# Designing a minibinder for Programmed cell death protein 5

Target, Programmed cell death protein 5: MMNSMLSQILDQNARARLNNLALVKPEKATKVEQMLVTMAQKGQIAERMTEAQLVEVLGKISETSQKTKVKFERRRVMDSDSD

Starting binder: SEEEEEKYRELLEEGFDEAKESLREAKEESKGKKNGKWIGIFLNKMLKEVDRMEEEYKKLPASEEVVEEAEEELLSYMDLMGEGYSEEEKKENQ

This is the structural model for those sequences.
């Protein structure tokens, strides 16, 4: 069911990359798949996502996650280092 | 104790605000770019989930443990959604 829907919204190369991600980090792959399925169900997807687009999206999210992690760590360090 | 709760409530709100600001910033940076619509769609869904998490955590009496748990869940969620091209992904070239 989910796999069938992913075939409708991802090109062949994007699916292969997501499948490879699922082998290494299954929890991350599941979250990405769930989001894609939700978007397809709401009709927000008009064309298939290519591998390049998938890589760019995941990379941007990873970059954003790192920025947020740094912000949290800086806040905690400043509170701990308060004199 | 009321002062401590107020302090942790503010920290909780700041943590969620920082996460949302980072997501919105990424969305703004992606505007007008070739793949920006895909990035924007993903970030919008993440923003909605972060809002949902904030609403759930606000139901709890604010405390240091609540703030720590919320920040850990936020980072865990964003790390799970974001997958960088890590050293592990380089091995697929083999």

Every structure and outcome here is an in silico prediction, with nothing measured in the lab.

## Contacts across the binder's helices

Round 1. What do p.Glu29Met, p.Trp38Gln, p.Glu68Gln and p.Leu80His do to the starting binder, our first reference? On the target, Glu29 pairs with Lys60 and Lys67, and Glu68 with Arg76. Trp38, in binder helix 2, lies against target Met39, Ile45, Met49 and Gln53, while loop residue Leu80 touches target Glu27, Lys28 and Lys31.

Result: A large predicted loss, with no reliable pose. Removing salt bridges while making two hydrophobic side chains polar may be too much at once.

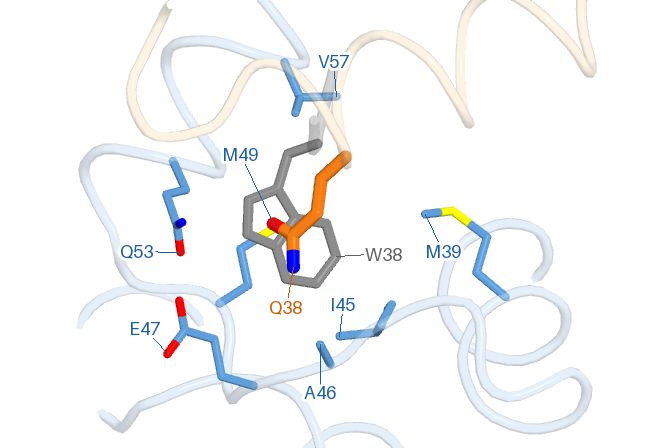
The p.Trp38Gln site near target Met39, Ile45, Met49 and Gln53, with the old side chain gray, the new one orange and target residues blue. In every panel, a dashed line is a polar contact in that particular model; a bond that most other predictions lack is treated as absent in the text.

Round 2. How does the binder take p.Leu75Ser, p.Gly82Lys, p.Glu88Gln and p.Glu89Gln? Leu75, in helix 3, rests on target Thr68, Lys69 and Phe72. Gly82 only grazes the target, and neither glutamate holds a lasting contact.

Result: It is predicted to bind much worse, and the model cannot place it confidently. Serine is probably too small and polar to replace leucine, though lysine could also strain the loop at 82.

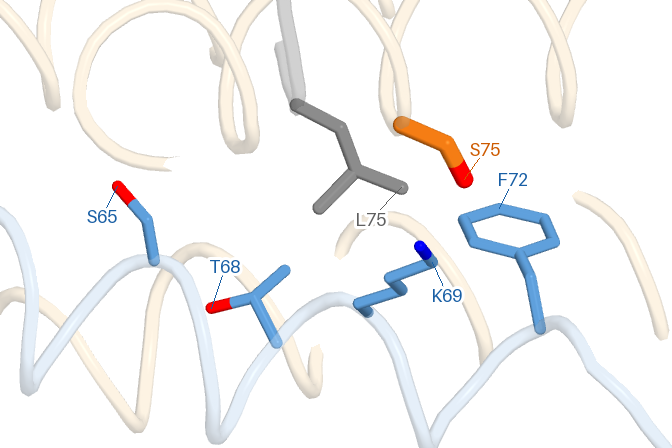
The p.Leu75Ser site beside target Thr68, Lys69 and Phe72.

Round 3. What follows from p.Ala26Thr, p.Lys48Gln and p.Met78Gln? Ala26, in helix 1, touches target Lys60 and Thr64. Lys48 sits near the like-charged target Lys42, and Met78 covers target Thr64, Ser65 and Thr68.

Result: Predicted binding is about level, so the reference stays. Thr26 hydrogen-bonds to target Thr64 and Gln78 to Thr68, while Gln48 removes the charge conflict. The new bonds may only repay the cost of shedding water.

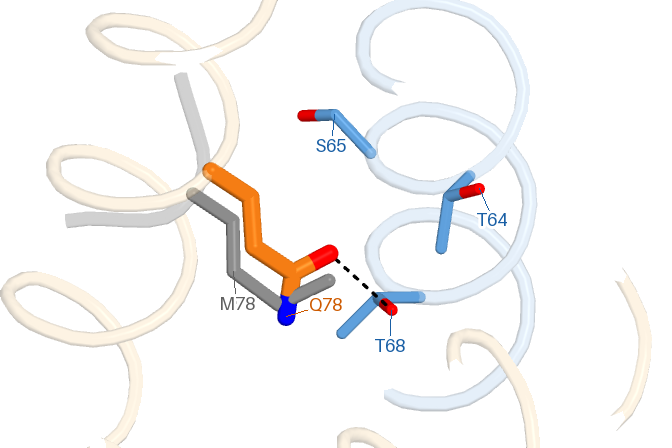
The p.Met78Gln change beside target Thr64, Ser65 and Thr68.

Round 4. Where do p.Glu14Arg, p.Ala19Glu, p.Asp79Asn and p.Glu88Ala lead? Glu14 forms a salt bridge with target Arg75, and Ala19 brushes target Thr68. Asp79 bonds through its backbone to target Lys28 and Ser65; Glu88 has no regular partner.

Result: To a predicted loss. Arg14 now faces the positive target Arg75, a plausible cause. Glu19 bonds to target Thr68, but binder Ser22 loses its hydrogen bonds, and Asn79 trades its own for contact with target Lys69.

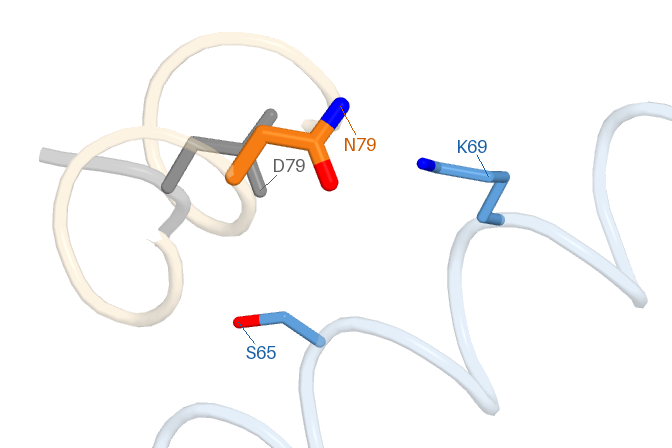
The p.Asp79Asn change with target Ser65 and Lys69.

Round 5. What about p.Asn35Asp, p.Lys45Asn, p.Glu68Arg and p.Asp79Phe? Asn35 hydrogen-bonds to target Gln53 and Glu56, and Lys45 lies on target Met35 near Lys42. Glu68 has its bridge to target Arg76, and Asp79 its backbone bonds.

Result: No real predicted difference, and the reference stands. Asn45 bonds to target Lys42 and Gln44, and Phe79 settles on target Ser65, Gln66 and Lys69. These additions may offset the lost bridge at 68 and Asp35's repulsion from target Glu56.

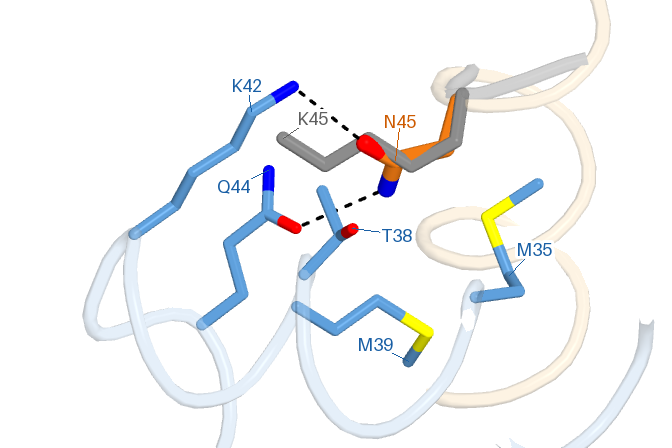
The p.Lys45Asn change near target Met35, Lys42 and Gln44.

Round 6. How do p.Glu71Met, p.Met81Arg, p.Glu83Asp and p.Glu92His fare? Glu71 leans on target Phe72 and pairs with Arg75 and Arg76. Met81 touches target Lys31 and Met35, Glu83 touches target Leu58, and Glu92 has no stable contact.

Result: This design is predicted to bind worse. Met71 keeps target Phe72 but cannot pair with the arginines. Arg81 shifts to target Ser62 and Asp83 loses contact, so both charge pairing and packing probably suffer.

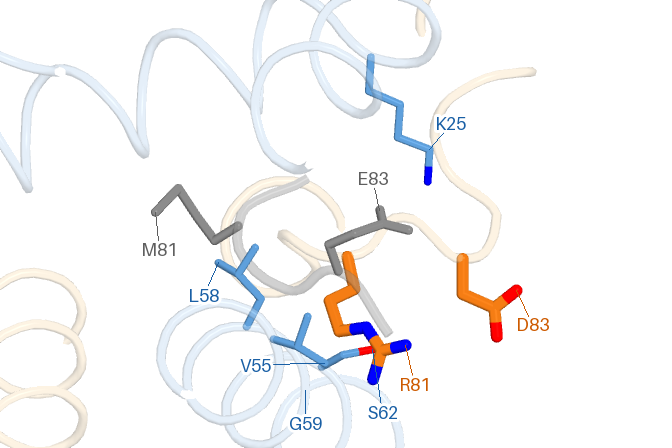
The p.Met81Arg and p.Glu83Asp changes near target Lys25, Leu58 and Ser62, with the old binder overlaid on the new pose.

Round 7. What comes of p.Glu14Asp, p.Ala19Leu, p.Glu29Val and p.Leu80Phe? Glu14 pairs with target Arg75, and Glu29 with Lys60 and Lys67. Ala19 skims target Thr68, and Leu80 sits against target Glu27, Lys28 and Lys31.

Result: The predicted loss is large, and no trustworthy pose emerges. Positions 29 and 80 also changed in round 1, which makes both suspects without separating their effects.

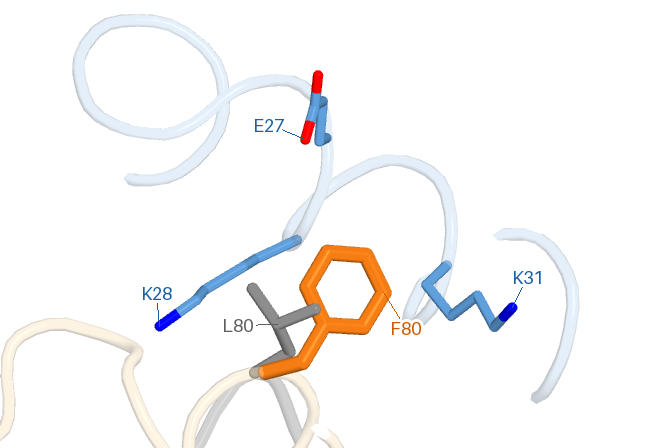
The p.Leu80Phe site beside target Glu27, Lys28 and Lys31.

## Helix 2 and the neighboring surfaces

Round 8. What happens with p.Glu18Asp, p.Ser22Asp, p.Trp38Leu and p.Met81Thr? Glu18 touches target Lys71 and pairs with Arg75, while Ser22 hydrogen-bonds to target Thr68 and Lys71. Trp38 spans target Met39, Ile45, Met49 and Gln53, and Met81 meets target Lys31 and Met35.

Result: A predicted gain, and this becomes the reference. Asp18 keeps the old contacts, while Asp22 bonds to target Thr68 and adds a salt bridge to Lys71. Leu38 fits against target Met49, Gln53 and Val57, and Thr81 against Leu58. Extra negative charge plausibly suits this basic stretch of the target, though the credit belongs to the set.

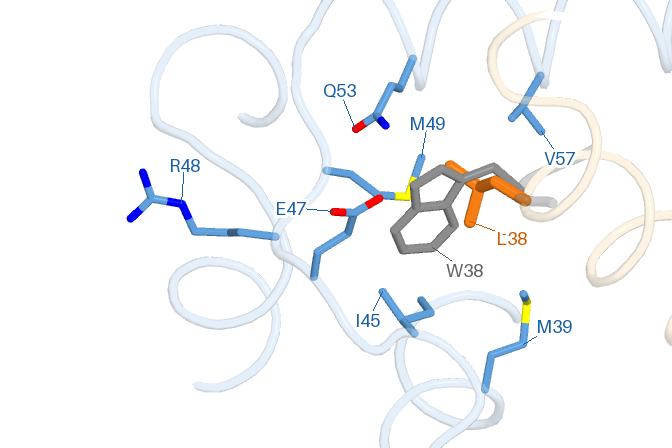
The p.Trp38Leu change among target Met39, Met49, Gln53 and Val57.

Round 9. How does the new reference respond to p.Glu10Lys, p.Ile41Leu, p.Lys45Met and p.Met78Leu? Glu10 makes no lasting contact. Ile41 touches target Met39 and Gln44, Lys45 touches target Met35 and Thr38, and Met78 touches target Thr64, Ser65 and Thr68.

Result: It is predicted to bind better, and all four changes carry forward. Met45 extends its packing to target Met39, Leu41 keeps the same partners, and Leu78 holds target Ser65 and Thr68. An uncharged chain at 45 probably suits the methionine-rich surface better than lysine.

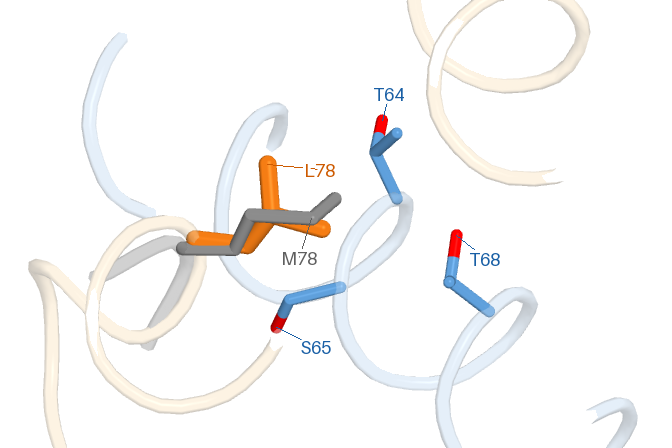
The p.Met78Leu change against target Thr64, Ser65 and Thr68.

Round 10. What is the effect of p.Asn35Ser, p.Leu74Arg, p.Leu80Ile and p.Ser86Ala? Asn35 bonds to target Gln53 and Glu56, and Leu74 rests on target Phe72. Leu80 now lies among target Lys31, Val32, Met35 and Ile61; Ser86 has no steady partner.

Result: A large predicted loss. Ser35 gives up target Gln53, Arg74 leaves Phe72, and Ile80 no longer reaches Met35. Loosening several separate parts of the interface together likely explains the size.

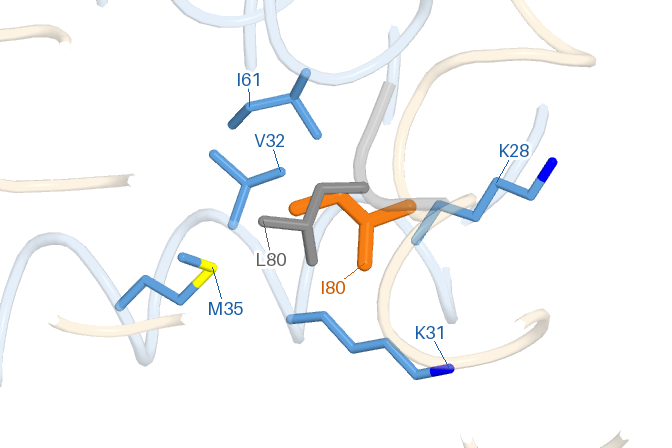
The p.Leu80Ile change among target Lys31, Val32, Met35 and Ile61.

Round 11. Do p.Leu11Glu, p.Ser30Asn, p.Phe42Met and p.Leu43Ala shift the prediction? Phe42 nestles among target Met35, Leu36, Met39, Val57 and Ile61. The others make only glancing contact: Leu11 with target Arg75 and Asp79, Ser30 with Lys60, and Leu43 with Ile61.

Result: Predicted binding is essentially unchanged, and the reference is kept. Met42 retains the ring's partners and adds target Leu58, suggesting that a flexible hydrophobic chain can fill this pocket. Glu11 brings its negative charge near target Asp79.

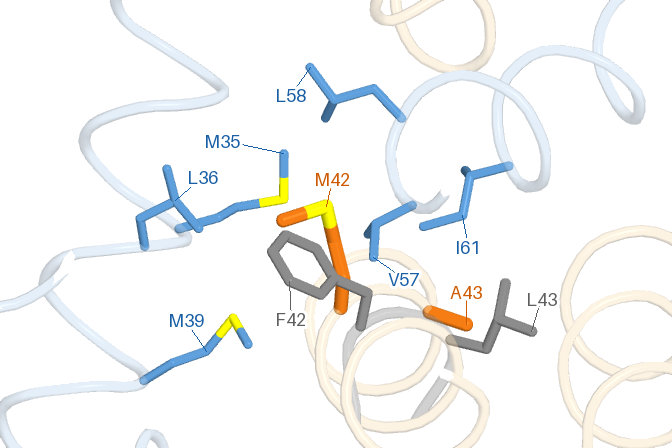
The p.Phe42Met and p.Leu43Ala changes near target Met35, Leu36, Met39, Val57 and Ile61.

## Around the target's Lys60 to Arg76 stretch

Round 12. What do p.Ala26Leu, p.Lys37Arg and p.Ser76Asn bring? Ala26 touches target Lys60 and Thr64, Lys37 has no consistent contact, and Ser76 hydrogen-bonds to target Lys31.

Result: A predicted gain, making this the reference. Leu26 reaches target Ile61 as well as Lys60, Arg37 bonds to the backbone of target Gln44, and Asn76 switches to target Lys28. Binder Leu43 also closes onto Ile61. Better hydrophobic packing may contribute, and binder Glu29's salt bridges, both gone here, appear dispensable in this setting.

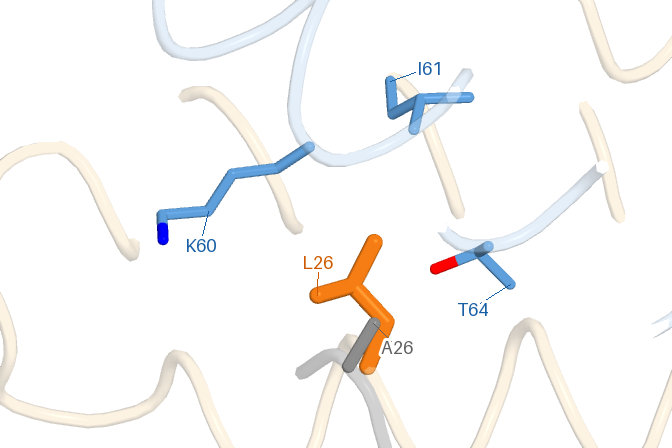
The p.Ala26Leu change beside target Lys60, Ile61 and Thr64.

Round 13. How do p.Asp18Glu, p.Leu26Gly and p.Met45Val play out? Asp18 touches target Lys71 and pairs with Arg75. Leu26 covers target Lys60 and Ile61, and Met45 spans target Met35, Thr38 and Met39.

Result: The design is predicted to bind far worse. Glu18 keeps its bridge but leaves target Lys71, Gly26 hardly meets the target, and Val45 retains only Met35. Lost packing is the likely cause, and glycine can also destabilize a helix.

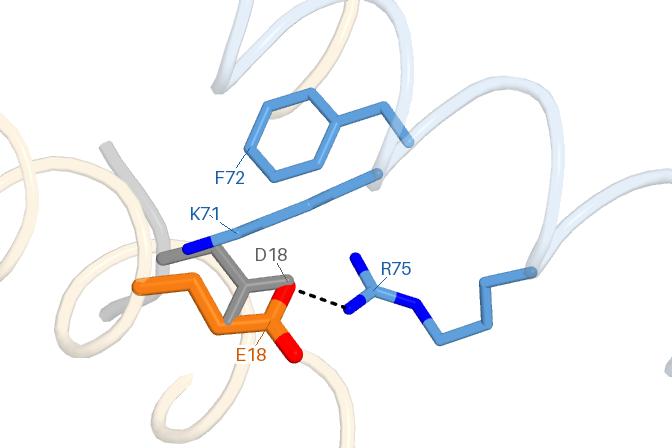
The p.Asp18Glu change with target Lys71, Phe72 and Arg75.

## The pocket by target Met35 and the polar contacts beyond it

Round 14. What do p.Phe42Tyr, p.Glu64Gln and p.Glu83Thr do? Phe42 fills the pocket of target Met35, Leu36, Met39, Val57, Leu58 and Ile61. Glu64 has no regular partner, while Glu83 touches target Ser62 and bonds to Gln66.

Result: They give a predicted loss. Tyr42 loses target Leu36 and Leu58, perhaps because its hydroxyl sits poorly in a nonpolar pocket. Thr83 also abandons target Gln66 for Lys28 and Leu58.

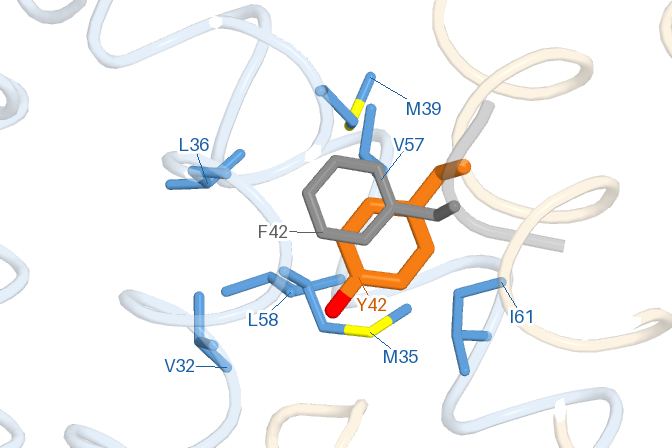
The p.Phe42Tyr change among target Met35, Leu36, Met39, Val57, Leu58 and Ile61.

Round 15. Where do p.Glu25Lys, p.Asn35Glu, p.Leu38Phe and p.Glu71Met take the design? Glu25 pairs with target Lys67, and Asn35 bonds to target Gln53 and Glu56. Leu38 touches target Met49 and Gln53, while Glu71 meets target Phe72 and pairs with Arg76.

Result: To a large predicted loss. The bridges at 25 and 71 vanish, and Glu35 faces the like-charged target Glu56 without its hydrogen bonds. Phe38 adds target Ile45, but binder Leu74 and Leu75 slip off Phe72. Poorer charge matching probably plays a large part.

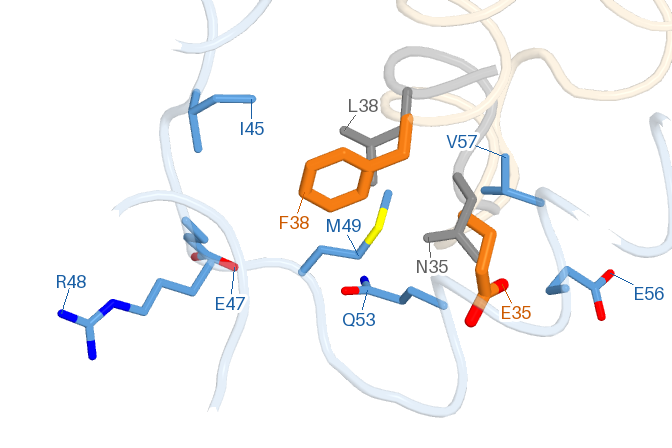
The p.Leu38Phe and p.Asn35Glu changes near target Ile45, Met49, Gln53 and Glu56.

Round 16. What about p.Asp18Asn, p.Glu25Asp, p.Leu41Ile and p.Glu68Asp? Asp18 pairs with target Arg75 and Glu25 with Lys67. Leu41 lies on target Met39 and Gln44, and Glu68 just brushes target Arg76.

Result: Binding is predicted to be worse. Ile41 and Asp68 keep similar contacts, but neutral Asn18 and the shorter Asp25 both lose their salt bridges. This suggests that reach matters along with charge.

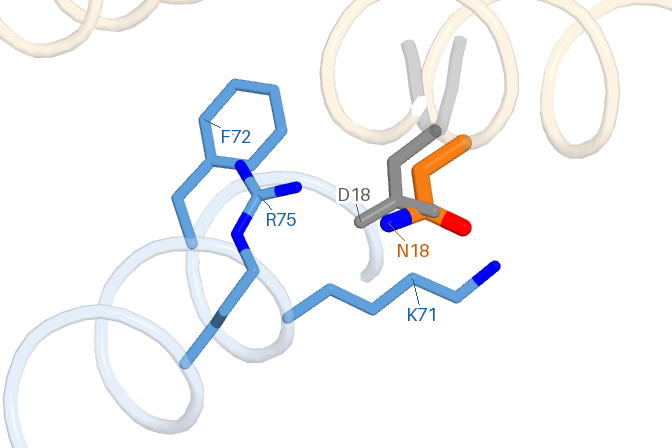
The p.Asp18Asn change beside target Lys71, Phe72 and Arg75.

Round 17. How does the binder handle p.Asp22Trp, p.Phe42Trp and p.Met45Ala? Asp22 bonds to target Thr68 and pairs with Lys71. Phe42 occupies the hydrophobic pocket, with Met45 alongside on target Met35, Thr38 and Met39.

Result: The predicted loss is large. Trp22 packs broadly but forfeits the polar bonds. Trp42 reaches target Val32, Met49 and Leu54 yet loses Met39, and Ala45 keeps only Met35. Added bulk apparently cannot replace well-matched contacts.

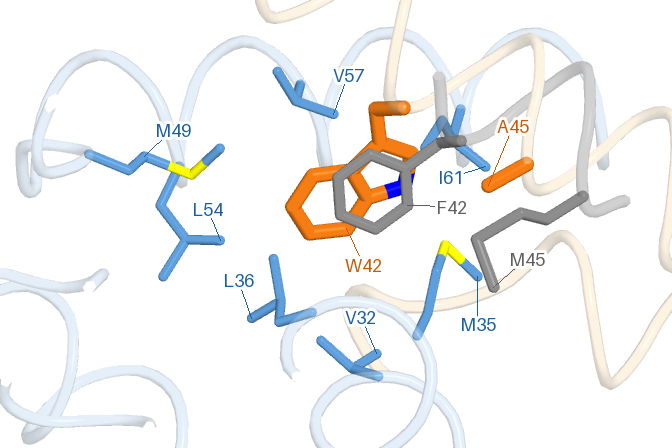
The p.Phe42Trp and p.Met45Ala changes near target Val32, Met35, Leu36, Leu54 and Ile61.

## What this target wants from a binder

The best design comes from round 12 and includes the changes of rounds 8 and 9. It has a confident modelled interface and is predicted to bind far better than the start.

Final binder: SEEEEEKYRKLLEEGFDDAKEDLRELKEESKGKKNGRLIGLFLNMMLKEVDRMEEEYKKLPASEEVVEEAEEELLNYLDLTGEGYSEEEKKENQ

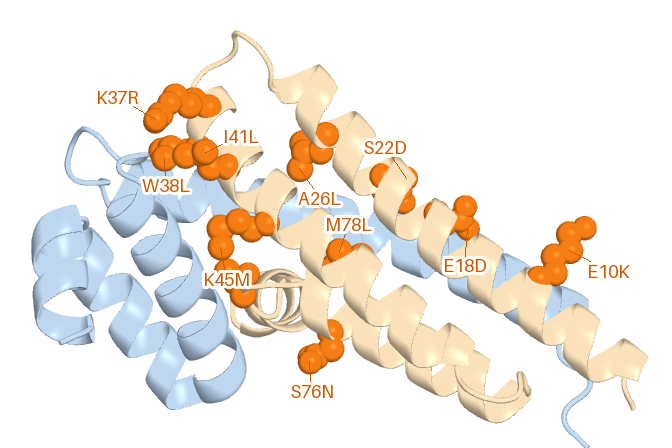
The final complex, with the target pale blue, the binder pale orange and side chains that differ from the start as orange spheres.

Since changes always came in groups, each positional preference is an inference. The predictions favor a hydrophobic center on binder helix 2: phenylalanine or methionine at 42, supported by Leu38, Leu41 and Met45, facing the surface around target Met35, Met39, Met49 and Ile61. Binder Leu26 and Leu80 add packing on Ile61, while Leu74, Leu75 and Leu78 cover the target from Ser65 to Phe72.

Along the target's Lys67, Lys71, Arg75 and Arg76, they favor acids of suitable length: binder Glu14, Asp18, Asp22, Glu25 and Glu71. Hydrogen bonds complete the edges, with binder Asn35 meeting target Gln53 and Glu56, Arg37 meeting Gln44, Asn76 meeting Lys28, and Thr81 meeting Ser62.

The predictions argue against reversing or removing those acidic charges, putting tyrosine or tryptophan at 42, trimming 26 to glycine or 45 to valine or alanine, and making 74 or 75 polar. Leu80 also looks worth keeping, as every design that replaces it shows a large predicted loss.